# Antibody Fv design against UPF0248 protein H5T46_05130

The starting design was an antibody Fv modelled against UPF0248 protein H5T46_05130. Nothing was measured: all structures and outcomes came from a structure prediction model. Numbering is sequential along each chain, and binder residues carry VH or VL.

Target: MIKSKNPRDIINEIKWRGLSLEDCEIVYLHRGAPGDRKVVRATEVEKIEGGFMLIGGTMIPFHRILEIRFKGETVFERRRA

Starting design: VH: EVQLVQSGAEVKKPGASVKVSCKASGYSLTGYITYWVRQAPGQGLEWIGEIDLLFNSLNFNEKFKSRATLTVDTSTSTAYLELSSLRSEDTAVYYCARDYMSGYWGQGTLVTVSS VL: DIQMTQSPSSLSASVGDRVTITCKASQNVDDYLAWFQQKPGKAPKGLIYSADILQSGVPSRFSGSGSGTDFTLTISSLQPEDFATYYCQQYFSLPYTFGQGTKVEIK

Backbone model:
Amino acid sequence: MIKSKNPRDIINEIKWRGLSLEDCEIVYLHRGAPGDRKVVRATEVEKIEGGFMLIGGTMIPFHRILEIRFKGETVFERRRA
Amino acid sequence: EVQLVQSGAEVKKPGASVKVSCKASGYSLTGYITYWVRQAPGQGLEWIGEIDLLFNSLNFNEKFKSRATLTVDTSTSTAYLELSSLRSEDTAVYYCARDYMSGYWGQGTLVTVSS
Amino acid sequence: DIQMTQSPSSLSASVGDRVTITCKASQNVDDYLAWFQQKPGKAPKGLIYSADILQSGVPSRFSGSGSGTDFTLTISSLQPEDFATYYCQQYFSLPYTFGQGTKVEIK
Repeated sequence: MIKSKNPRDIINEIKWRGLSLEDCEIVYLHRGAPGDRKVVRATEVEKIEGGFMLIGGTMIPFHRILEIRFKGETVFERRRA
Repeated sequence: EVQLVQSGAEVKKPGASVKVSCKASGYSLTGYITYWVRQAPGQGLEWIGEIDLLFNSLNFNEKFKSRATLTVDTSTSTAYLELSSLRSEDTAVYYCARDYMSGYWGQGTLVTVSS
Repeated sequence: DIQMTQSPSSLSASVGDRVTITCKASQNVDDYLAWFQQKPGKAPKGLIYSADILQSGVPSRFSGSGSGTDFTLTISSLQPEDFATYYCQQYFSLPYTFGQGTKVEIK
């Protein structure tokens, strides 16, 4: 069971527990994609700087992450305000 | 058992450089963020920067960015902080720490900068 | 830089007391907030991350709460080994700043 609740800590928990980042899907806000969202595997993250992920040359802030799934189960989902 | 063991105390003159080592045992450095903090005598804690090999992340407090270098030697399981152009204000205990989520810290390295 | 302001700067308490320390961020940090304990002459030790998740091996009398800008560390029943200085740290936005510390002393 993943204990961490925010995207940054969830991704790092998967890493340090020796779990596979390939099993981790990150859903983030992306205008122009179907439903204005895009899904990537955590292995597609090229770099992390501060509160941002670099994916495909684009810096994506962690607060734009909508959902994280691990082995098909949702472990993070951004609540509606 | 998780341990971070740092190199010994250093005395330096202004303008010199120092390289502090942080040897990790009981875990792989590539699986965690390693960050560095300093504490001047009688003062609070100041974050210097962090390195994460898996995500190719290297982040600095802008205050130190021009003078600080963070590296990891995976073959010896050792992280390094190098700080150049030392000033008397850099006198502090320097700590390495493993990821904010795990709470393990090295024992600290006193660096004294004096004329 | 996000400033982290702890309250109080120091307090005196007796064994068995409930102790509450607050940490206020100058801007939103979501729940990217950690608490550390430091005893004199020793390195800090992590207590809590993500505002309210207890580190492994930390006694259950420690708890954290809050999100956004206002955070609290609570020690439900103070023990002799809890006399220390406590620091909060945000890790939301660079640089990852610490509070100034709260010293907890024996009364």

The Fv sat across the target helix bearing R8, D9, K15 and W16. VH E50 and VH D52 formed salt bridges with target R8 and K15, while CDR-H3 lay along the helix and CDR-H2 reached the strand around target I48. VL covered the target's N-terminal loop, where VL D52 paired with target K5.

Candidate 1. The predicted effect of VH Y32E/S57N on binding was unfavorable. In CDR-H1, glutamate still touched target W16 but lost the tyrosine's hydrogen bond to its backbone, and VH R98 gained contact with W16. In CDR-H2, asparagine kept the serine's packing and backbone hydrogen bond at target I48. The lost bond may have mattered, but neither edit was tested alone.

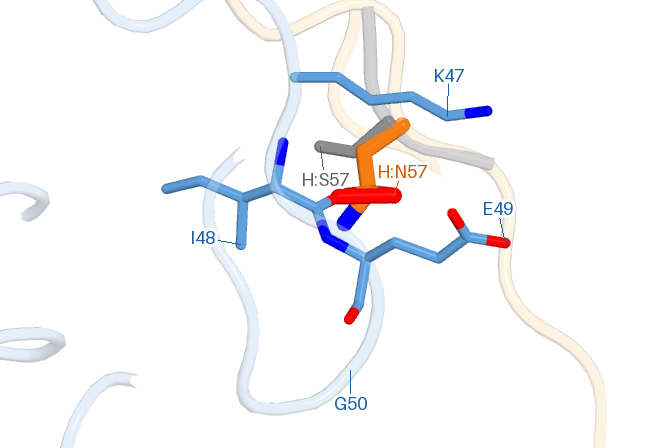
VH S57N beside target K47, I48, E49 and G50, with the old side chain gray, the new one orange and target residues blue. Dashes in these pictures mark polar contacts in a single prediction; the description keeps to bonds found in a majority of the models.

Candidate 2. With VL Y32M, predicted affinity fell far below that of the best design so far. The CDR-L1 tyrosine had rested against target N6 and R8, and the variant could not be placed with confidence. A flat ring probably supported those side chains better than flexible methionine could.

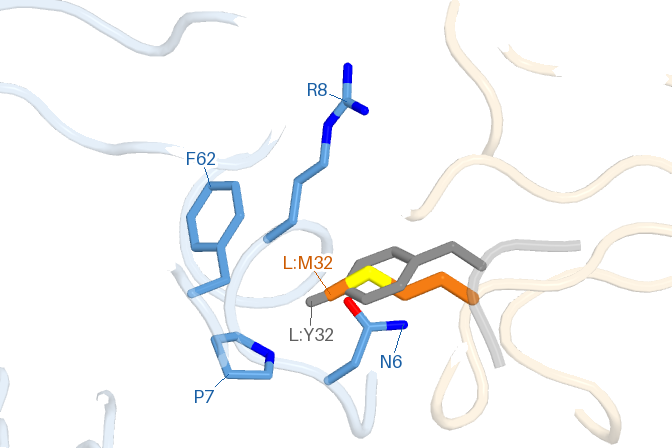
VL Y32M with target N6, P7, R8 and F62.

Candidate 3. VH L58A/VL S50N made the modelled binder less potent. The CDR-H2 leucine had no consistent target contact, whereas the CDR-L2 serine had hydrogen-bonded to target N6. Asparagine may have fitted that spot poorly, but the pose was uncertain and the two edits could not be separated.

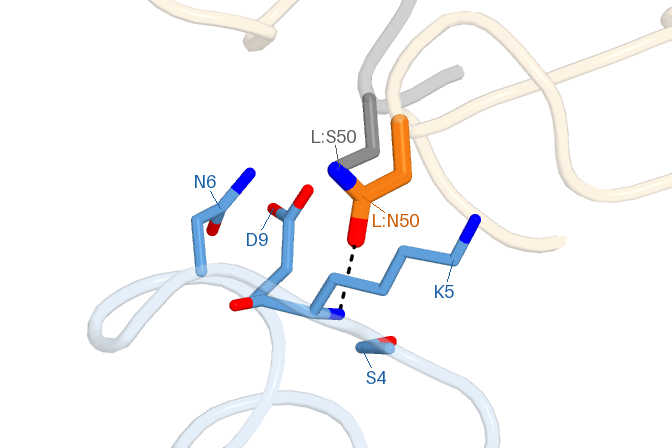
VL S50N near target S4, K5, N6 and D9.

Candidate 4. The model indicated impaired binding for VL Y96L. The CDR-L3 tyrosine had only grazed target R8, G50 and G51, and leucine made no lasting contact. VL Y91 lost its packing on target R8, although VH Y100 gained hydrogen bonds to target D9 and N12. The ring may have helped organize the residues around the arginine.

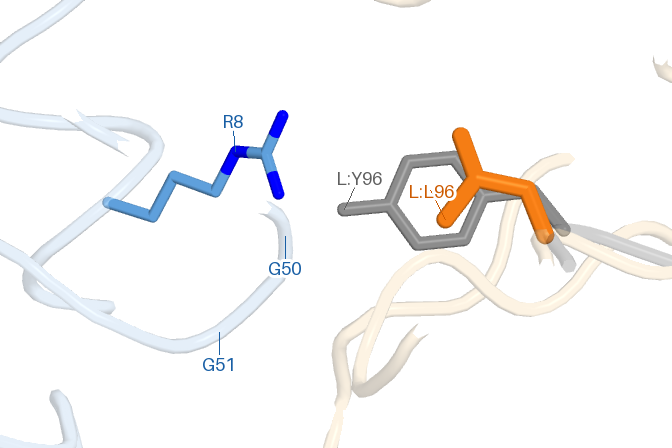
VL Y96L with target R8, G50 and G51.

Candidate 5. VH F55G was expected to weaken binding. This CDR-H2 phenylalanine had nestled among target I11, K15, L21, V45 and I48, a largely hydrophobic patch between helix and strand. No reliable pose emerged with glycine, which presumably left the patch uncovered and loosened the loop.

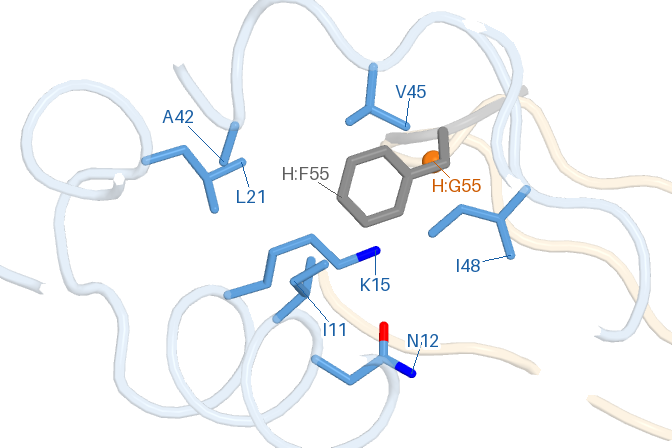
VH F55G amid target I11, N12, K15, L21, A42, V45 and I48.

Candidate 6. VH D99Y/VL F92L had a favorable predicted effect on binding. In CDR-H3, the aspartate had made no regular contact, whereas tyrosine hydrogen-bonded to target R8 and D9 and packed against R8, N12 and W16. In CDR-L3, the phenylalanine had just brushed target G51, whereas leucine formed a backbone-to-backbone hydrogen bond there and touched target F62. VL Y96 also engaged target R8, while VL Y91 lost its packing on it. Either edit could have supplied the gain, and both were carried forward.

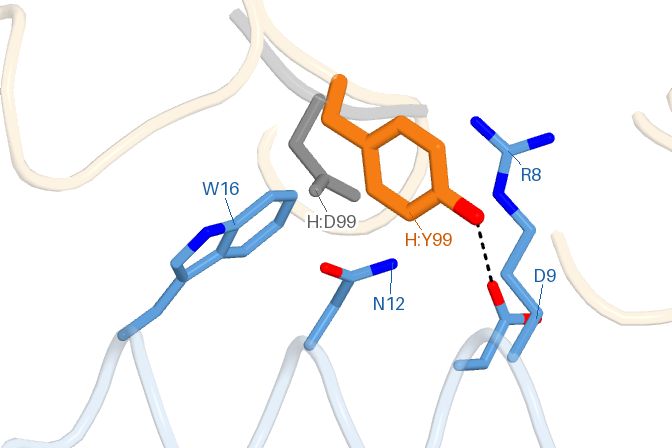
VH D99Y with target R8, D9, N12 and W16.

Candidate 7. With VH L54S, predicted affinity stayed near that of the best design so far. This CDR-H2 position traded packing against target K15 for a hydrogen bond to it. Lysine offers both a hydrocarbon stem and a charged tip, so the two contacts may have been worth about the same. Leucine was retained.

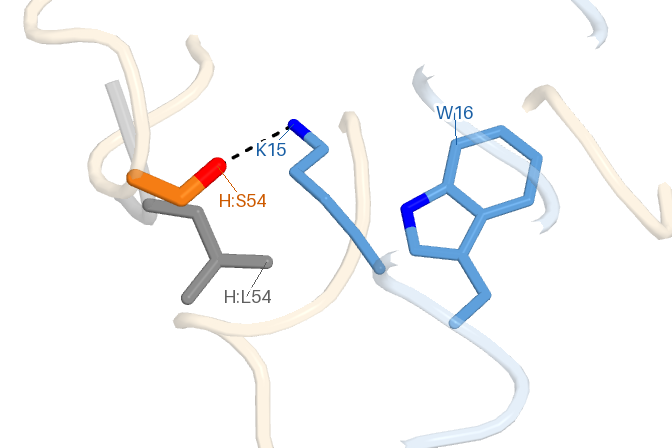
VH L54S beside target K15 and W16.

Candidate 8. VL D31T left the modelled binder about as potent as before. Threonine preserved the CDR-L1 hydrogen bond to target N6, though not the aspartate's packing, which suggested that a negative charge was dispensable here. Elsewhere, VH S102 gained contact with target W16, and CDR-H2 lost packing on target K47. The edit was not kept.

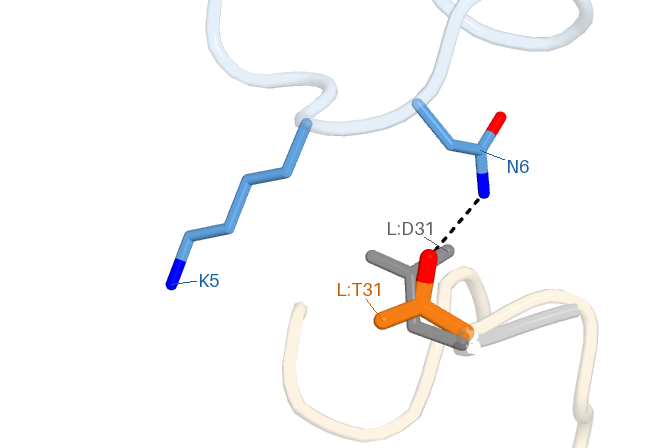
VL D31T beside target K5 and N6.

Candidate 9. The model indicated greatly impaired binding for VL S50L. Leucine could not reproduce the serine's hydrogen bond to target N6, and the variant's placement was unreliable. Taken with the asparagine in candidate 3, this suggested a tight polar site with little room for anything larger than serine.

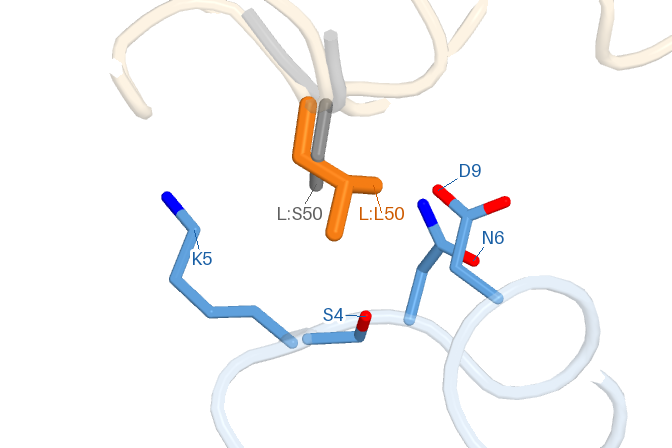
VL S50L, laid onto the earlier design's pose, with target S4, K5, N6 and D9.

Candidate 10. VH Y32S was expected to improve binding. By this stage the tyrosine only packed against target W16. Serine made no consistent contact, and VH R98 met the tryptophan instead. Removing the ring may have made room around W16, but the same VH R98 contact had appeared in candidate 1, so it did not explain the gain by itself. The serine was carried forward.

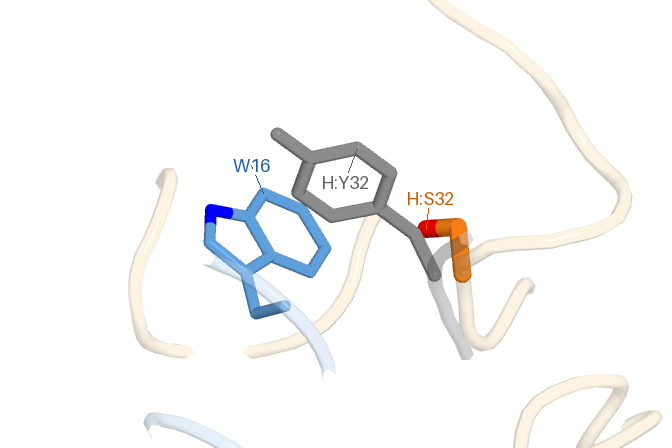
VH Y32S next to target W16.

Candidate 11. The predicted effect of VL Y91K on binding was unfavorable. The CDR-L3 tyrosine had packed against and hydrogen-bonded to target D9. Lysine formed no salt bridge with that aspartate, making only a backbone hydrogen bond with target R8, and VH M101 lost contact with target D9 and N12. Shape probably mattered more here than opposite charge.

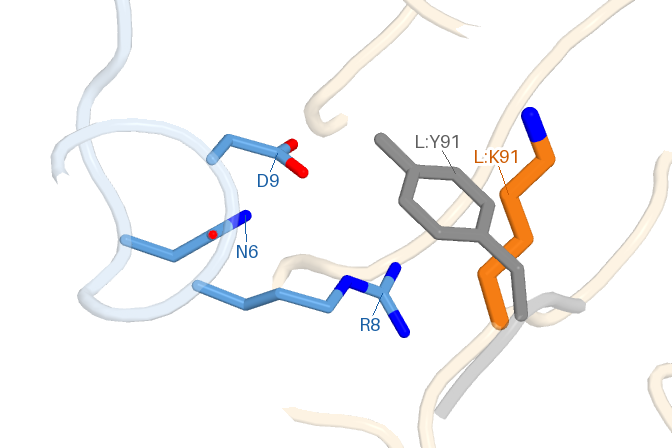
VL Y91K with target N6, R8 and D9.

Candidate 12. With VL Y32G, predicted affinity dropped far below that of the best design so far. The tyrosine had packed against target N6, R8 and F62 and hydrogen-bonded to the R8 backbone. Glycine kept none of this, and VL L92 also lost its hold on target G51 and F62. As with methionine, the result pointed to a need for the ring, which seemed to support neighboring contacts too.

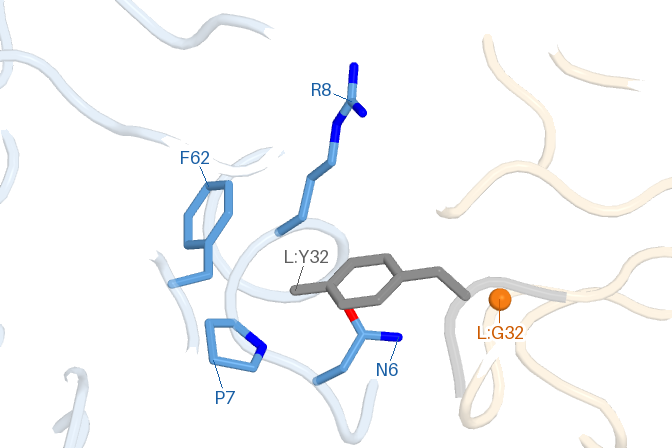
VL Y32G with target N6, P7, R8 and F62.

Candidate 13. VH Y99D/VL I53V made the modelled binder much less potent. The restored aspartate merely skimmed target W16, giving up the tyrosine's packing on target R8 and N12 and its hydrogen bond to target D9, whose like charge may have repelled it. In CDR-L2, the shorter valine still touched target K5 but no longer K3 or S4. Both positions lost contacts, so the cost could not be assigned to either.

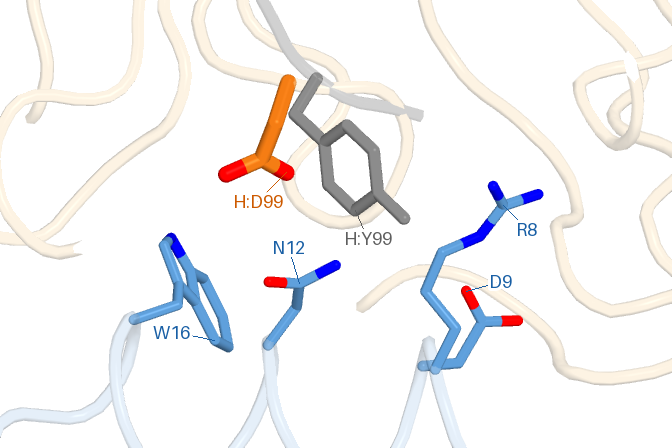
VH Y99D with target R8, D9, N12 and W16.

Candidate 14. The model indicated improved binding for VH R98E. Both the old and new CDR-H3 side chains packed against target W16, but VH V2 and VH Y27 now joined in, and VH G31 formed a backbone-to-backbone hydrogen bond with it. Meanwhile VH Y99 lost its contacts with target D9 and N12, and VL Y32 its bond to the target R8 backbone. The shorter glutamate may have let VH close around the tryptophan, and it was carried forward.

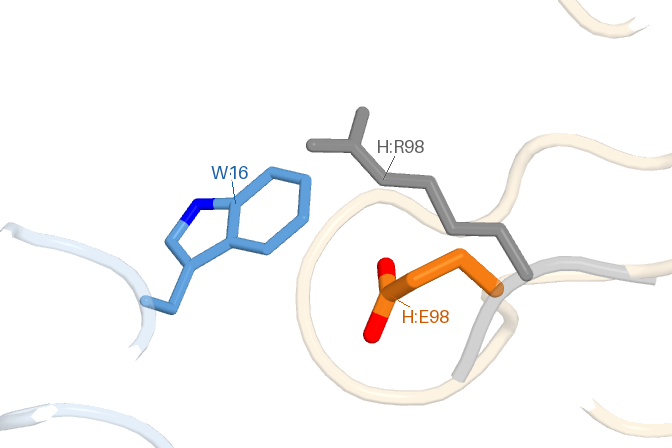
VH R98E next to target W16.

Candidate 15. VH G31S was expected to leave binding about as it was. In CDR-H1, the glycine's backbone hydrogen bond with target W16 gave way to glancing contact with target K15 and W16, suggesting that the bond was not essential. Glycine was retained.

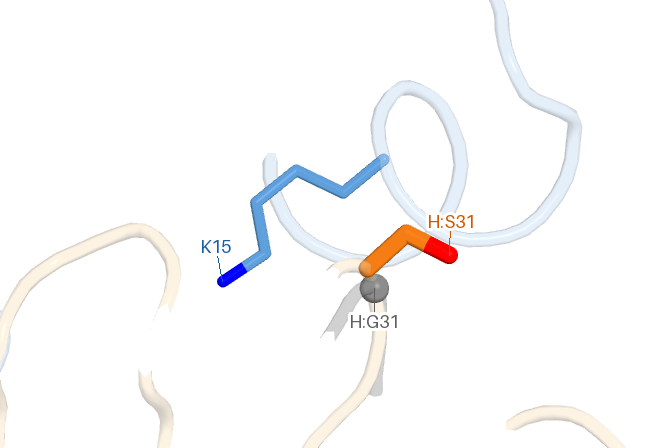
VH G31S near target K15.

The best design overall was candidate 14, carrying VH Y32S/R98E/D99Y and VL F92L. It had a confidently modelled interface and was predicted to bind far better than the start.

Final design: VH: EVQLVQSGAEVKKPGASVKVSCKASGYSLTGSITYWVRQAPGQGLEWIGEIDLLFNSLNFNEKFKSRATLTVDTSTSTAYLELSSLRSEDTAVYYCAEYYMSGYWGQGTLVTVSS VL: DIQMTQSPSSLSASVGDRVTITCKASQNVDDYLAWFQQKPGKAPKGLIYSADILQSGVPSRFSGSGSGTDFTLTISSLQPEDFATYYCQQYLSLPYTFGQGTKVEIK

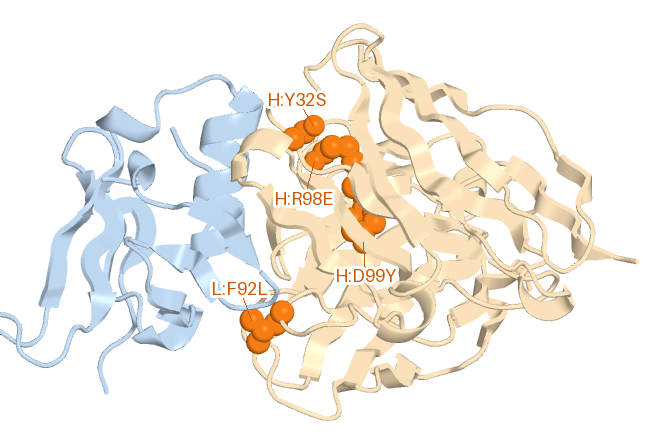
The final complex, with the target pale blue, the binder pale orange and side chains that differ from the start as orange spheres.

For this target, the predictions favored tyrosines at VL 32, 91 and 96 around target N6, R8 and D9, a small polar serine at VL 50, and a large hydrophobic side chain at VH 55. Target W16 was best accommodated by serine at VH 32 and glutamate at VH 98, with VH V2, Y27 and M101 packed around it. VH Y99, VL L92 and VL I53 belonged to the favored combination but were never tested singly, and VH Y99 had no clear contact in the final model. Salt bridges from VH E50, VH D52 and VL D52 to target R8, K15 and K5 were present at both start and finish, but went untested. VH 31, VH 54 and VL 31 tolerated small polar replacements. The predictions argued against removing the rings at VH 55 or those VL tyrosines, adding bulk at VL 50, and trading the ring beside target D9 for a positive charge.